# Fitting a helical minibinder to a bacterial SRPBCC protein

The starting design is a 63-residue minibinder that lays two helices against its target, a bacterial SRPBCC domain-containing protein.

Target sequence: MTNETETPKRSTFTFERTYTASLDEVWELWTTKDGIESWWGPEGFSVKVHEVAARPEGLVRYDMIATAPEQIAFMKRAGMPLSSPAQWTFTELTPQRRLAYRHAVDFIPGVTPYTVSTVVEFHPQGKDVRMTVTSDAMHSEEWTQRASAGMQSQLGKLTKRFQR

Starting design: MKLTEEEKEKELEKLYQRLIKALLYLLMEFFEEPGPTEESEDKFFEKARKVIKEYNKLFEKVR

This is the structural model for those sequences.
Amino acid sequence: MTNETETPKRSTFTFERTYTASLDEVWELWTTKDGIESWWGPEGFSVKVHEVAARPEGLVRYDMIATAPEQIAFMKRAGMPLSSPAQWTFTELTPQRRLAYRHAVDFIPGVTPYTVSTVVEFHPQGKDVRMTVTSDAMHSEEWTQRASAGMQSQLGKLTKRFQR
Amino acid sequence: MKLTEEEKEKELEKLYQRLIKALLYLLMEFFEEPGPTEESEDKFFEKARKVIKEYNKLFEKVR
């Protein structure tokens, strides 16, 4: 009898965006310090990257920093720091085709820590690149919606970068 | 071993960083809306109090 108690697959959510850009440009946005700093983080935030190792089990380590004035004002009213550390770990890299990474969900009270995996795929379409981002749902619909909102917000920054 | 005061401080710092991350996720509900409103701020703080309360239990276990 094989072990059937492996973590069941959670549902996923997927975003798809098409950019007029080269594969190299889009690949570097996910795999280099300057690339990640140029777009990562939801609206009102930016990141400062301290480490990026673009290989399986390589670490991306950064600070997420509130930078929009309205965001800064709210963080101060809430008594929250303006800068917070974060990281994720690459799990797969096939240059200009596919990458995947995981990050820990260890910050929710009463929830046993687990990981979320995200897969990014790149499909050339003439002068364009179609990018898909597929992420595991979190343990509840409420928390999944928060994660989805964050990814949608930061992908919006990326869309603005490539679309006039 | 010596669960020293230094080791306790490191554990408390880890818990603090996790608390902040949870609060940042709660805050993401704002980013689908133009700026904070009085209602959205009240909802954030209501949820934040619950998260902080649970984290206080964790902080007490380390001490």
């Amino acid at each position: 009898m094989t072990n059937e108690t492996e973590t069941p697959k959670r549902s996923t959510f997927t975003f798809e965006r098409t950019y007029t850009a080269s594969l190299d440009e889009v690949w570097e946005l996910w795999t280099t310090k300057d690339g990640i700093e140029s777009w990562w983080g939801p609206e009102g935030f930016s990141v400062k990257v301290h480490e990026v190792a673009a290989r399986p089990e390589g670490l991306v380590r950064y600070d997420m920093i509130a930078t929009a004035p309205e965001q800064i004002a709210f963080m101060k009213r809430a008594g929250m720091p303006l800068s917070s550390p974060a990281q994720w770990t690459f799990t797969e890299l096939t240059p200009q085709r596919r990458l995947a990474y995981r990050h820990a969900v260890d910050f929710i009270p009463g929830v046993t820590p687990y990981t979320v995996s995200t897969v990014v795929e790149f499909h050339p379409q003439g002068k364009d690149v179609r990018m898909t981002v597929t992420s595991d749902a979190m343990h509840s619909e409420e928390w999944t919606q928060r994660a989805s909102a964050g990814m949608q917000s930061q992908l919006g920054k990326l869309t603005k970068r490539f679309q006039r | 071993m010596k669960l020293t005061e230094e080791e306790k401080e490191k554990e408390l710092e880890k818990l603090y960083q996790r608390l902040i991350k949870a609060l940042l996720y709660l805050l993401m509900e704002f980013f689908e809306e133009p700026g904070p409103t009085e209602e959205s701020e009240d909802k954030f703080f209501e949820k934040a109090r619950k998260v902080i309360k649970e984290y206080n239990k964790l902080f007490e276990k380390v001490r």

Helix 1 supplies most of the interface. Its L24 rests against target F45, M64 and M80, and its Y25 against target F107, W143 and A147, while its R18 and E29 form salt bridges with target D106 and R146, respectively. Helix 2 meets the target helix bearing F74, R77 and A78, and farther along reaches the target loop around P109. All structures and binding outcomes here come from computational prediction, not from measurement.

## Around target F107, R77 and R146

Trial 1. What happens with Y16H + K21R, which puts a smaller ring and a broader positive group on helix 1?

Result: The pair ranks far lower than the starting design. Binder Y16 only grazes target P81, and histidine finds no lasting partner. Arginine lies against target F107 as lysine does, while the salt bridge from binder K47 to target E142 disappears. These modest changes do not readily explain so large a drop.

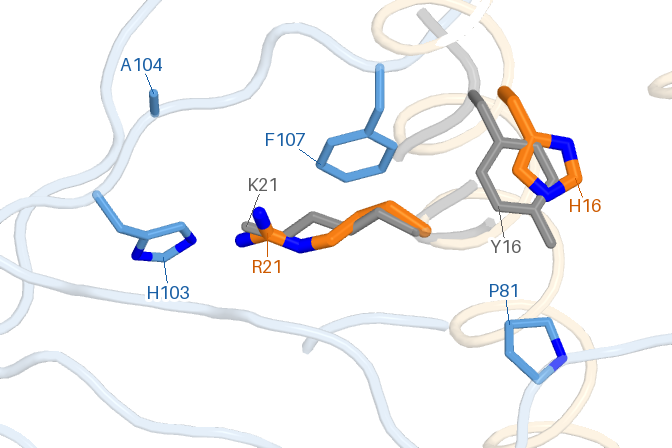
K21R and Y16H near target P81, H103, A104 and F107, with old side chains in gray, new ones in orange and target residues in blue. Here and below, any dashes link polar atoms that lie close in one sampled model; the discussion ignores those that don't recur across predictions.

Trial 2. How does helix 2 respond when E41I + E54A makes two glutamates nonpolar?

Result: The edits are predicted to impair binding greatly. Binder E41 touches target F74 and pairs with target R77, and isoleucine keeps neither interaction. Alanine at 54 still meets target P109. The lost charge pair at 41 is a plausible cause, although the edits are not tested separately.

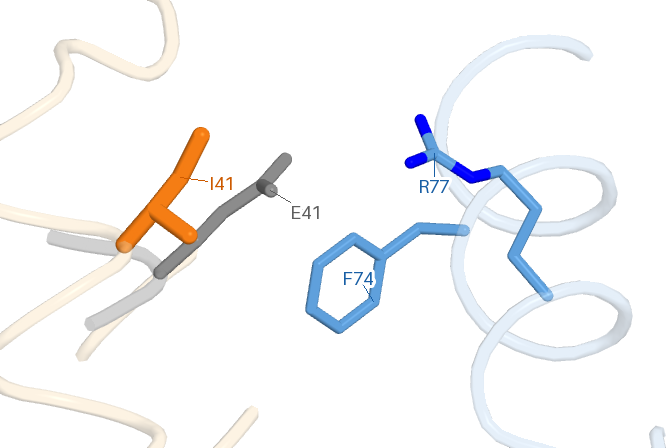
E41I beside target F74 and R77.

Trial 3. Does the length of an acidic side chain matter in E29D, on helix 1?

Result: The variant ranks about level with the starting design and is not adopted. Aspartate is one carbon shorter but keeps both the packing and the salt bridge with target R146. It also escapes the nearby negative charge of target E142, to no evident benefit.

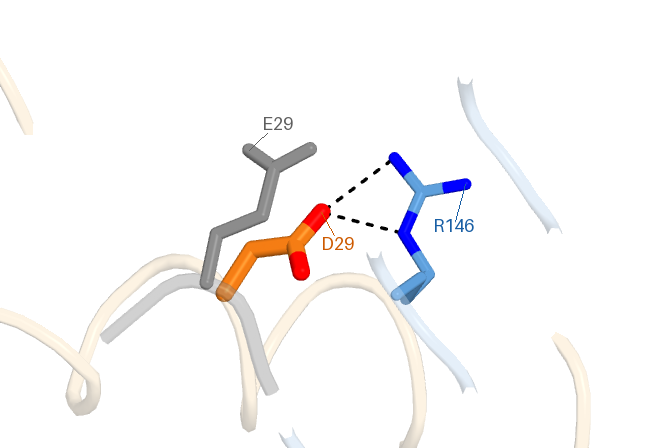
E29D next to target R146.

## Along the target stretch from F74 to P81

Trial 4. What does I20P do within helix 1?

Result: It underperforms in silico by a wide margin. Proline touches target P81 as isoleucine does, but the neighbors shift: binder L23 and L24 leave target M80, and binder L27 moves onto it. Proline lacks the backbone NH that a helix uses for hydrogen bonding, so it probably distorts the binding helix.

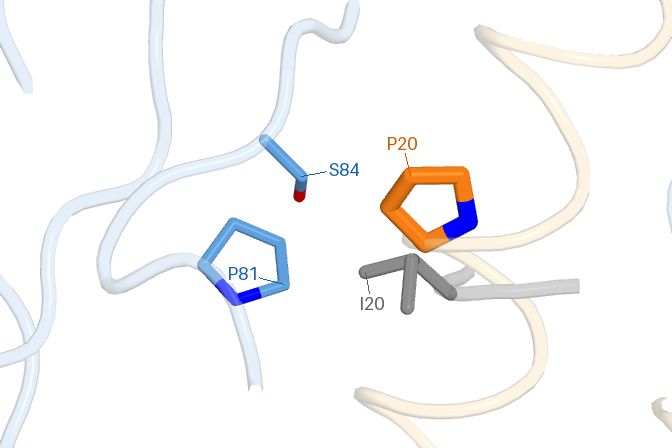
I20P with target P81 and S84.

Trial 5. What follows from E32K + F44D, a charge reversal in the binder's loop and a new acid on helix 2?

Result: This combination is expected to hurt. Position 32 skims target A149 either way. Position 44 gives up target F74 for a salt bridge with target R146, while binder E29 loses its own bridge to that arginine. The new acid may simply take over an existing partner at the price of an aromatic contact.

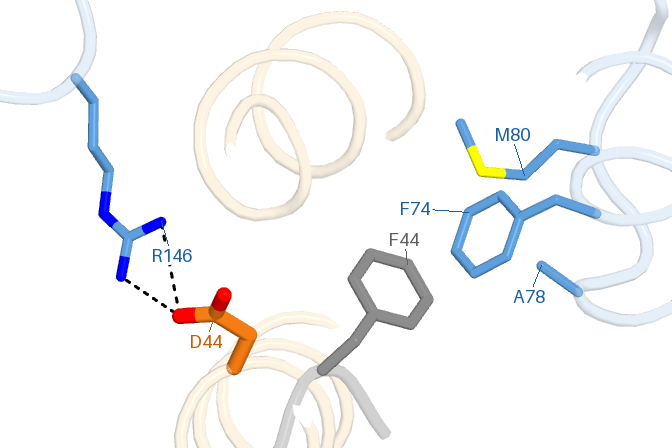
F44D among target F74, A78, M80 and R146.

Trial 6. How about K21I + I52K, which takes a charge off helix 1 and adds one to helix 2?

Result: The pair outperforms the starting design in silico, and both edits are carried forward in the best design so far. Isoleucine at 21 retains the contact with target F107. Position 52, previously without a stable partner, now brushes target A78. Binder F31 also moves from target Q71 to target P42 and S153. A nonpolar side chain may suit the face of a phenyl ring better than lysine does, but neither edit can be credited alone.

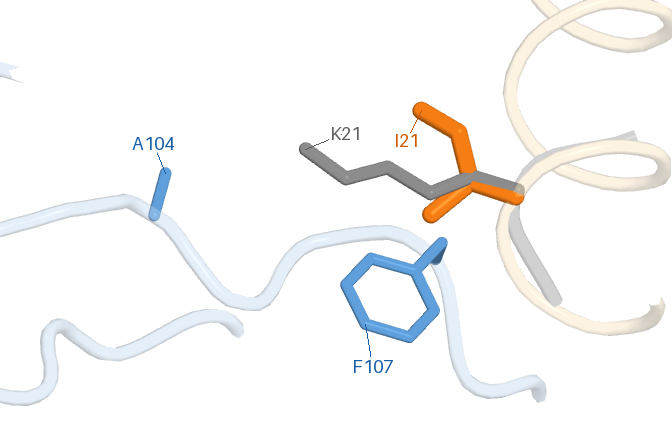
K21I beside target A104 and F107.

Trial 7. What comes of L27V + E29R, a shorter hydrophobic residue and a reversed charge on helix 1?

Result: By the score, this is far inferior to the best design so far. Valine keeps leucine's contact with target F74 and adds target M75 and M80. Arginine pairs with target E142, but puts a positive charge beside target R146, where glutamate has a salt bridge. That repulsion may outweigh the added contacts, and valine's weaker preference for helices could contribute.

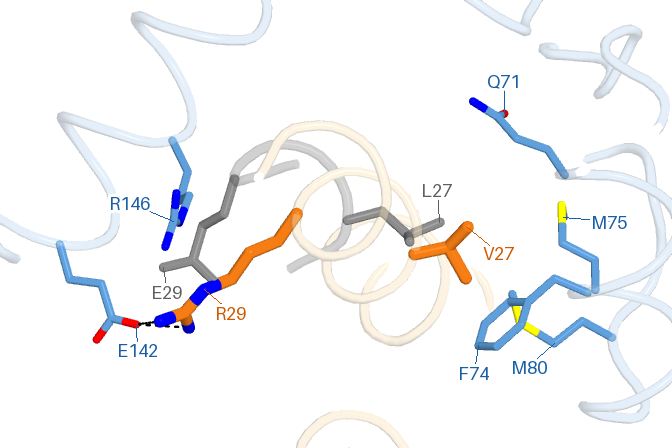
L27V and E29R with target Q71, F74, M75, M80, E142 and R146.

## The target's F107 loop and the patch around M64

Trial 8. What is the effect of R18I + F45Y, with one edit on each helix?

Result: The variant ranks far lower. Beforehand, binder R18 pairs with target D106 and leans on target F107, while binder F45 sits by target F74. Afterward the binder cannot be placed reliably, so there are no trustworthy contacts to show whether the lost charge or the added hydroxyl matters more.

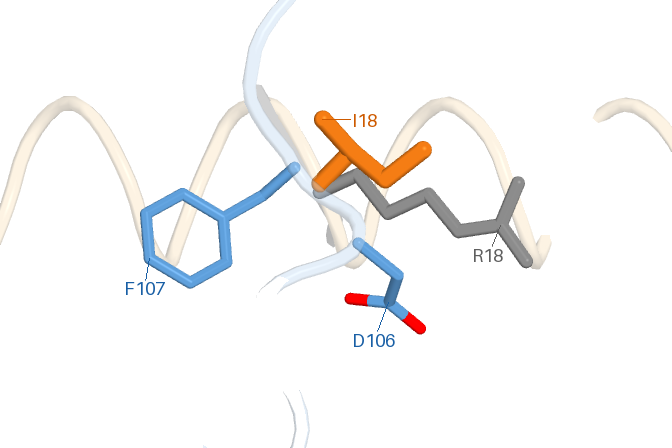
R18I near target D106 and F107, with the variant laid onto the earlier design's pose.

Trial 9. How does helix 1 fare with L24R + F31M?

Result: Binding is predicted to be impaired. Binder L24 fits against target F45, M64 and M80; arginine keeps only M64 of these and makes a hydrogen bond to target S84. Methionine at 31 holds target P42 and F45 but loses target S153. A new hydrogen bond probably does not repay the cost of bringing a charge into a greasy patch, though F31M may share the blame.

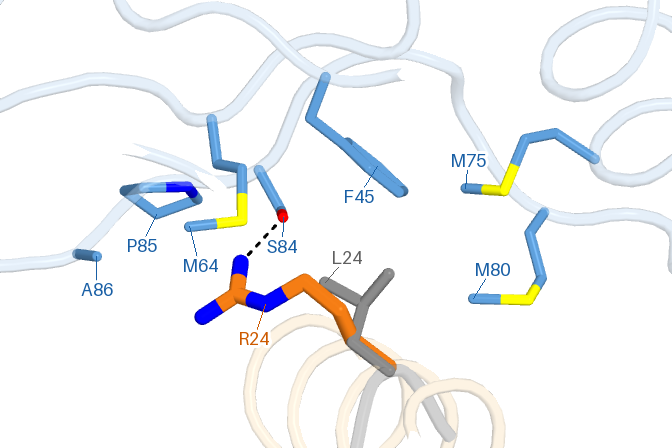
L24R among target F45, M64, M75, M80, S84, P85 and A86.

Trial 10. What does a larger ring do on helix 2, in Y55W?

Result: It is expected to hurt. Binder Y55 touches target P109 and forms a hydrogen bond with the backbone of target F107. Tryptophan lies against both residues but loses the bond, which suggests that a well-placed hydroxyl is worth more here than extra ring surface.

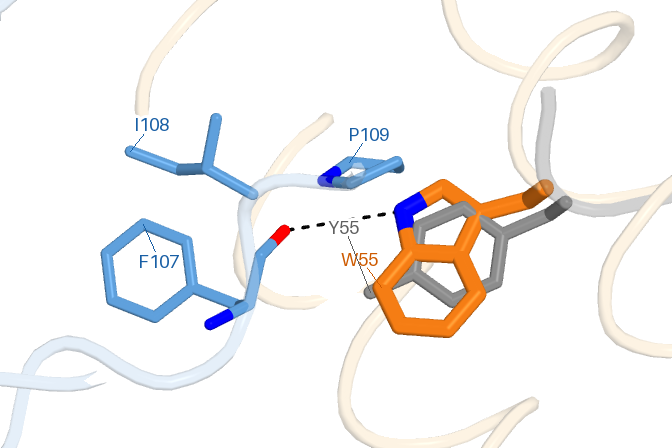
Y55W against target F107, I108 and P109.

## Facing target W143, R146 and the neighboring loop

Trial 11. Where does I20M + Y25I, both on helix 1, leave the design?

Result: It underperforms heavily in silico. In the best design so far, binder I20 meets target P81, while binder Y25 hydrogen-bonds to target H103 and nestles among target F107, M138, W143 and A147. The variant has no dependable binding arrangement. Losing so well-connected a ring is the likelier cause, but the pairing leaves that unproven.

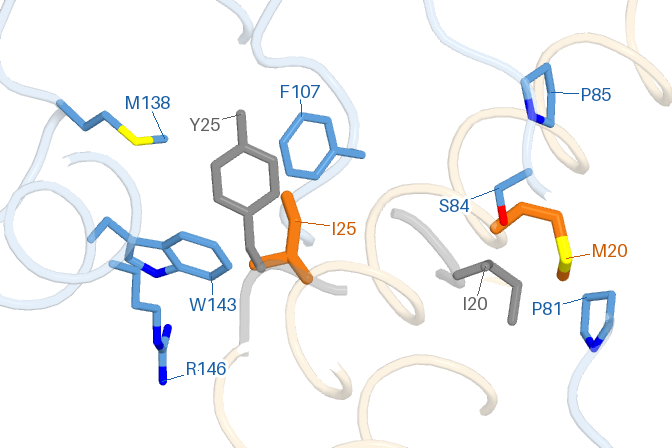
Y25I and I20M with target P81, S84, P85, F107, M138, W143 and R146.

Trial 12. What if E29W + F31N adds one aromatic ring and removes another near the end of helix 1?

Result: The design is far inferior by the score, and its placement on the target is uncertain. Tryptophan cannot reproduce the salt bridge from binder E29 to target R146. Asparagine offers little of the nonpolar surface that binder F31 presents to target P42, F45 and S153. Either loss could matter.

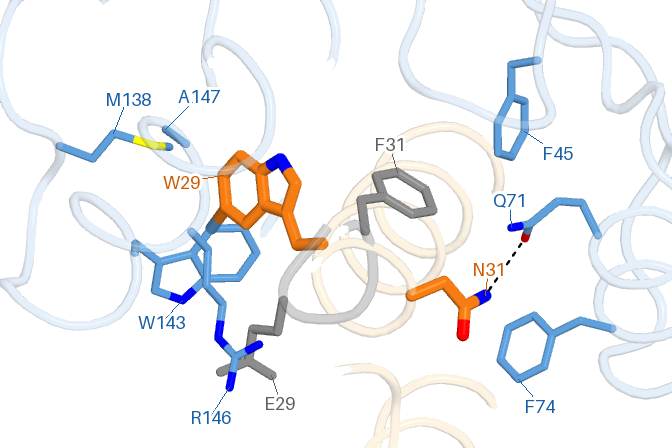
E29W and F31N with target F45, Q71, F74, M138, W143, R146 and A147.

Trial 13. How does A22L + Y55F play out, adding bulk on helix 1 and removing a hydroxyl on helix 2?

Result: The pair is expected to hurt severely. Binder A22 scarcely reaches target F107 and W143, whereas leucine presses on both. Phenylalanine keeps target P109 but loses the hydrogen bond to the backbone of target F107, as tryptophan does. Binder R18 also loses its bridge to target D106, and binder Y25 leaves target M138. Crowding at 22 may compound the missing hydroxyl.

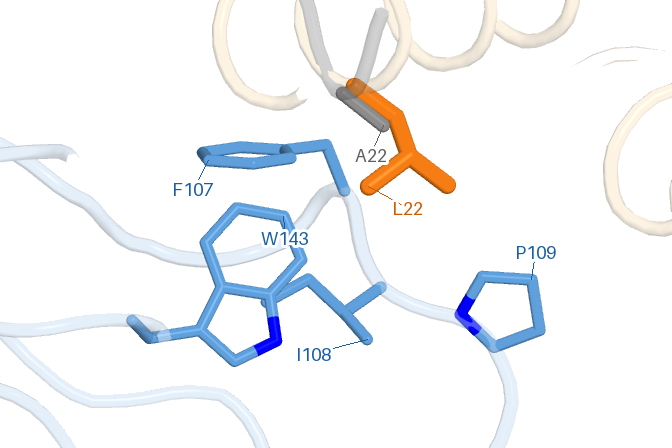
A22L near target F107, I108, P109 and W143.

Trial 14. What does E29A do on its own?

Result: It is predicted to impair binding sharply. Alanine still touches target R146, but the salt bridge is gone. Elsewhere, binder L24 slips off target M64, and binder F31 off target P42 and S153. Since aspartate is tolerated, while variants with alanine, arginine or tryptophan all fall far behind, negative charge seems to be what position 29 needs.

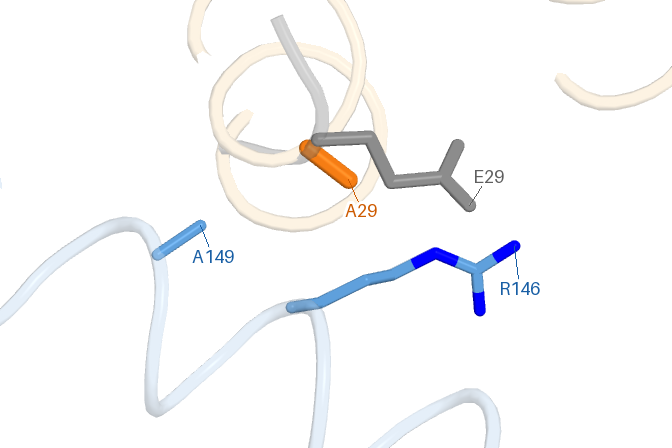
E29A beside target R146 and A149.

Trial 15. And what of the salt bridge earlier in helix 1, with R18H?

Result: Predicted binding is essentially unchanged, and the best design so far keeps arginine. Histidine stays against target F107 but gives up target D106, while binder A22 and L58 gain contacts with the same target loop. This bridge appears dispensable, or at least replaceable by packing nearby. Salt bridges in one interface need not be equally valuable.

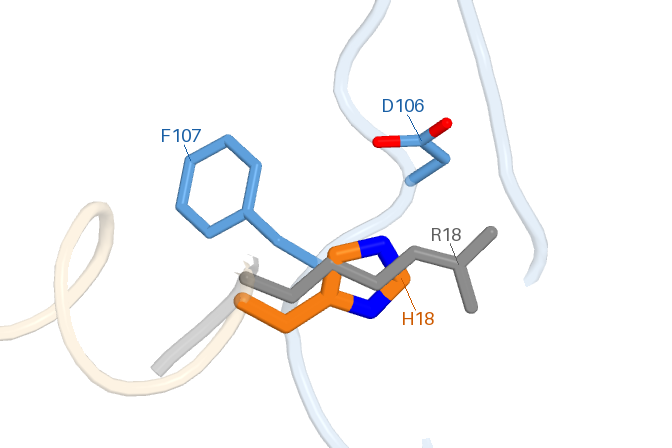
R18H with target D106 and F107.

## Aromatic positions on helix 1

Trial 16. What happens when F30L exchanges a ring for a branched side chain?

Result: The edit is predicted to improve binding and is carried forward in the best design so far. Binder F30 touches target F74 in the starting design but has no consistent contact once K21I + I52K is in place. Leucine does settle against target F74, perhaps because a smaller side chain fits more easily beside that ring.

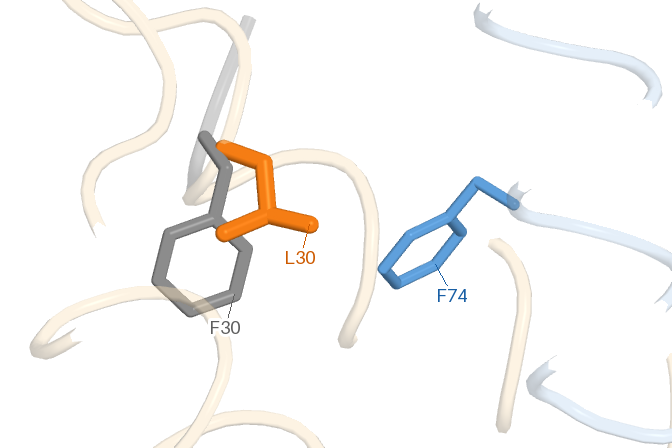
F30L next to target F74.

Trial 17. How does the site around binder Y25 take to Y25W?

Result: The variant ranks lower than the best design so far. Tryptophan keeps target F107, M138, W143 and A147 and adds target R146, but the hydrogen bond to target H103 is lost. Binder L26 and M28 also come away from target R146. As at position 55, tyrosine's size and hydroxyl seem to suit the site better than a larger ring.

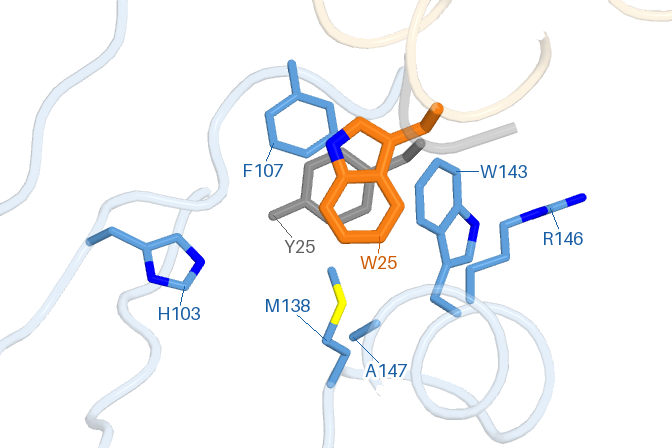
Y25W among target H103, F107, M138, W143, R146 and A147.

Trial 18. What does Y16R do at the edge of the interface?

Result: It underperforms in silico. Tyrosine's glancing contact with target P81 gives way to an arginine with no regular partner. Farther off, binder M28 loses target R146, and binder F31 loses target P42 and F45. Both variants that replace binder Y16 fall behind, so it may help shape or seat the helix, but its own contacts do not explain the outcome.

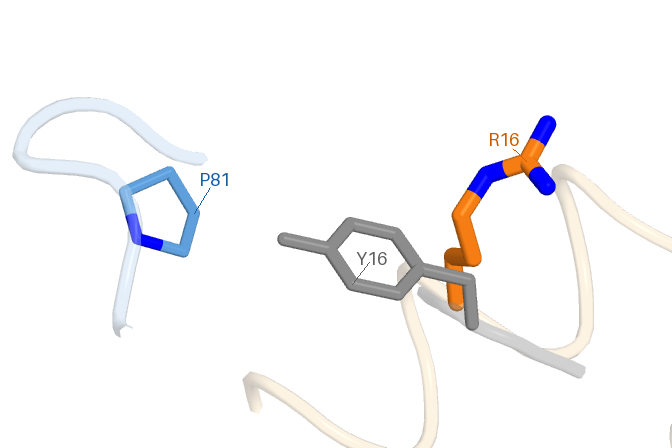
Y16R near target P81.

## The whole interface

The best design overall carries K21I + F30L + I52K. It ranks far higher than the starting design, and its interface is predicted with confidence.

Final design: MKLTEEEKEKELEKLYQRLIIALLYLLMELFEEPGPTEESEDKFFEKARKVKKEYNKLFEKVR

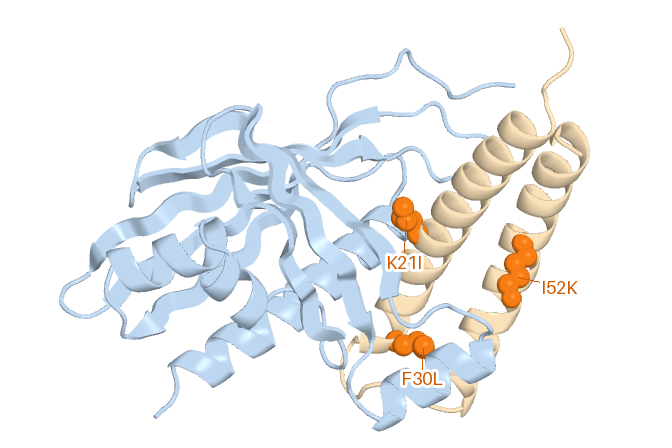
The whole final complex, with the target in pale blue, the binder in pale orange and the side chains that differ from the start as orange spheres.

What does this target want from a binder? The predictions favor an unbroken helix 1 with a largely nonpolar face. Binder L24 covers target F45, M64 and M80, binder L27 and L30 meet target F74, and binder I21 lies on target F107. Leucine at 30 helps as a single edit, whereas isoleucine at 21 is supported only together with lysine at 52.

They also favor a few well-placed polar groups: an acid at binder position 29 facing target R146, a tyrosine at 25 bonding to target H103, and a tyrosine at 55 bonding to the backbone of target F107. Paired edits suggest, less firmly, keeping binder E41 by target R77 and binder F44 on target F74. Binder position 18 accepts either arginine or histidine.

The predictions argue against proline at binder position 20, loss of the acid at 29, tryptophan at 25 or 55, arginine at 16 and, more tentatively, charged residues at 24 or 44. On this modelled surface, an added contact seldom makes up for displacing a group whose chemistry already matches its partner.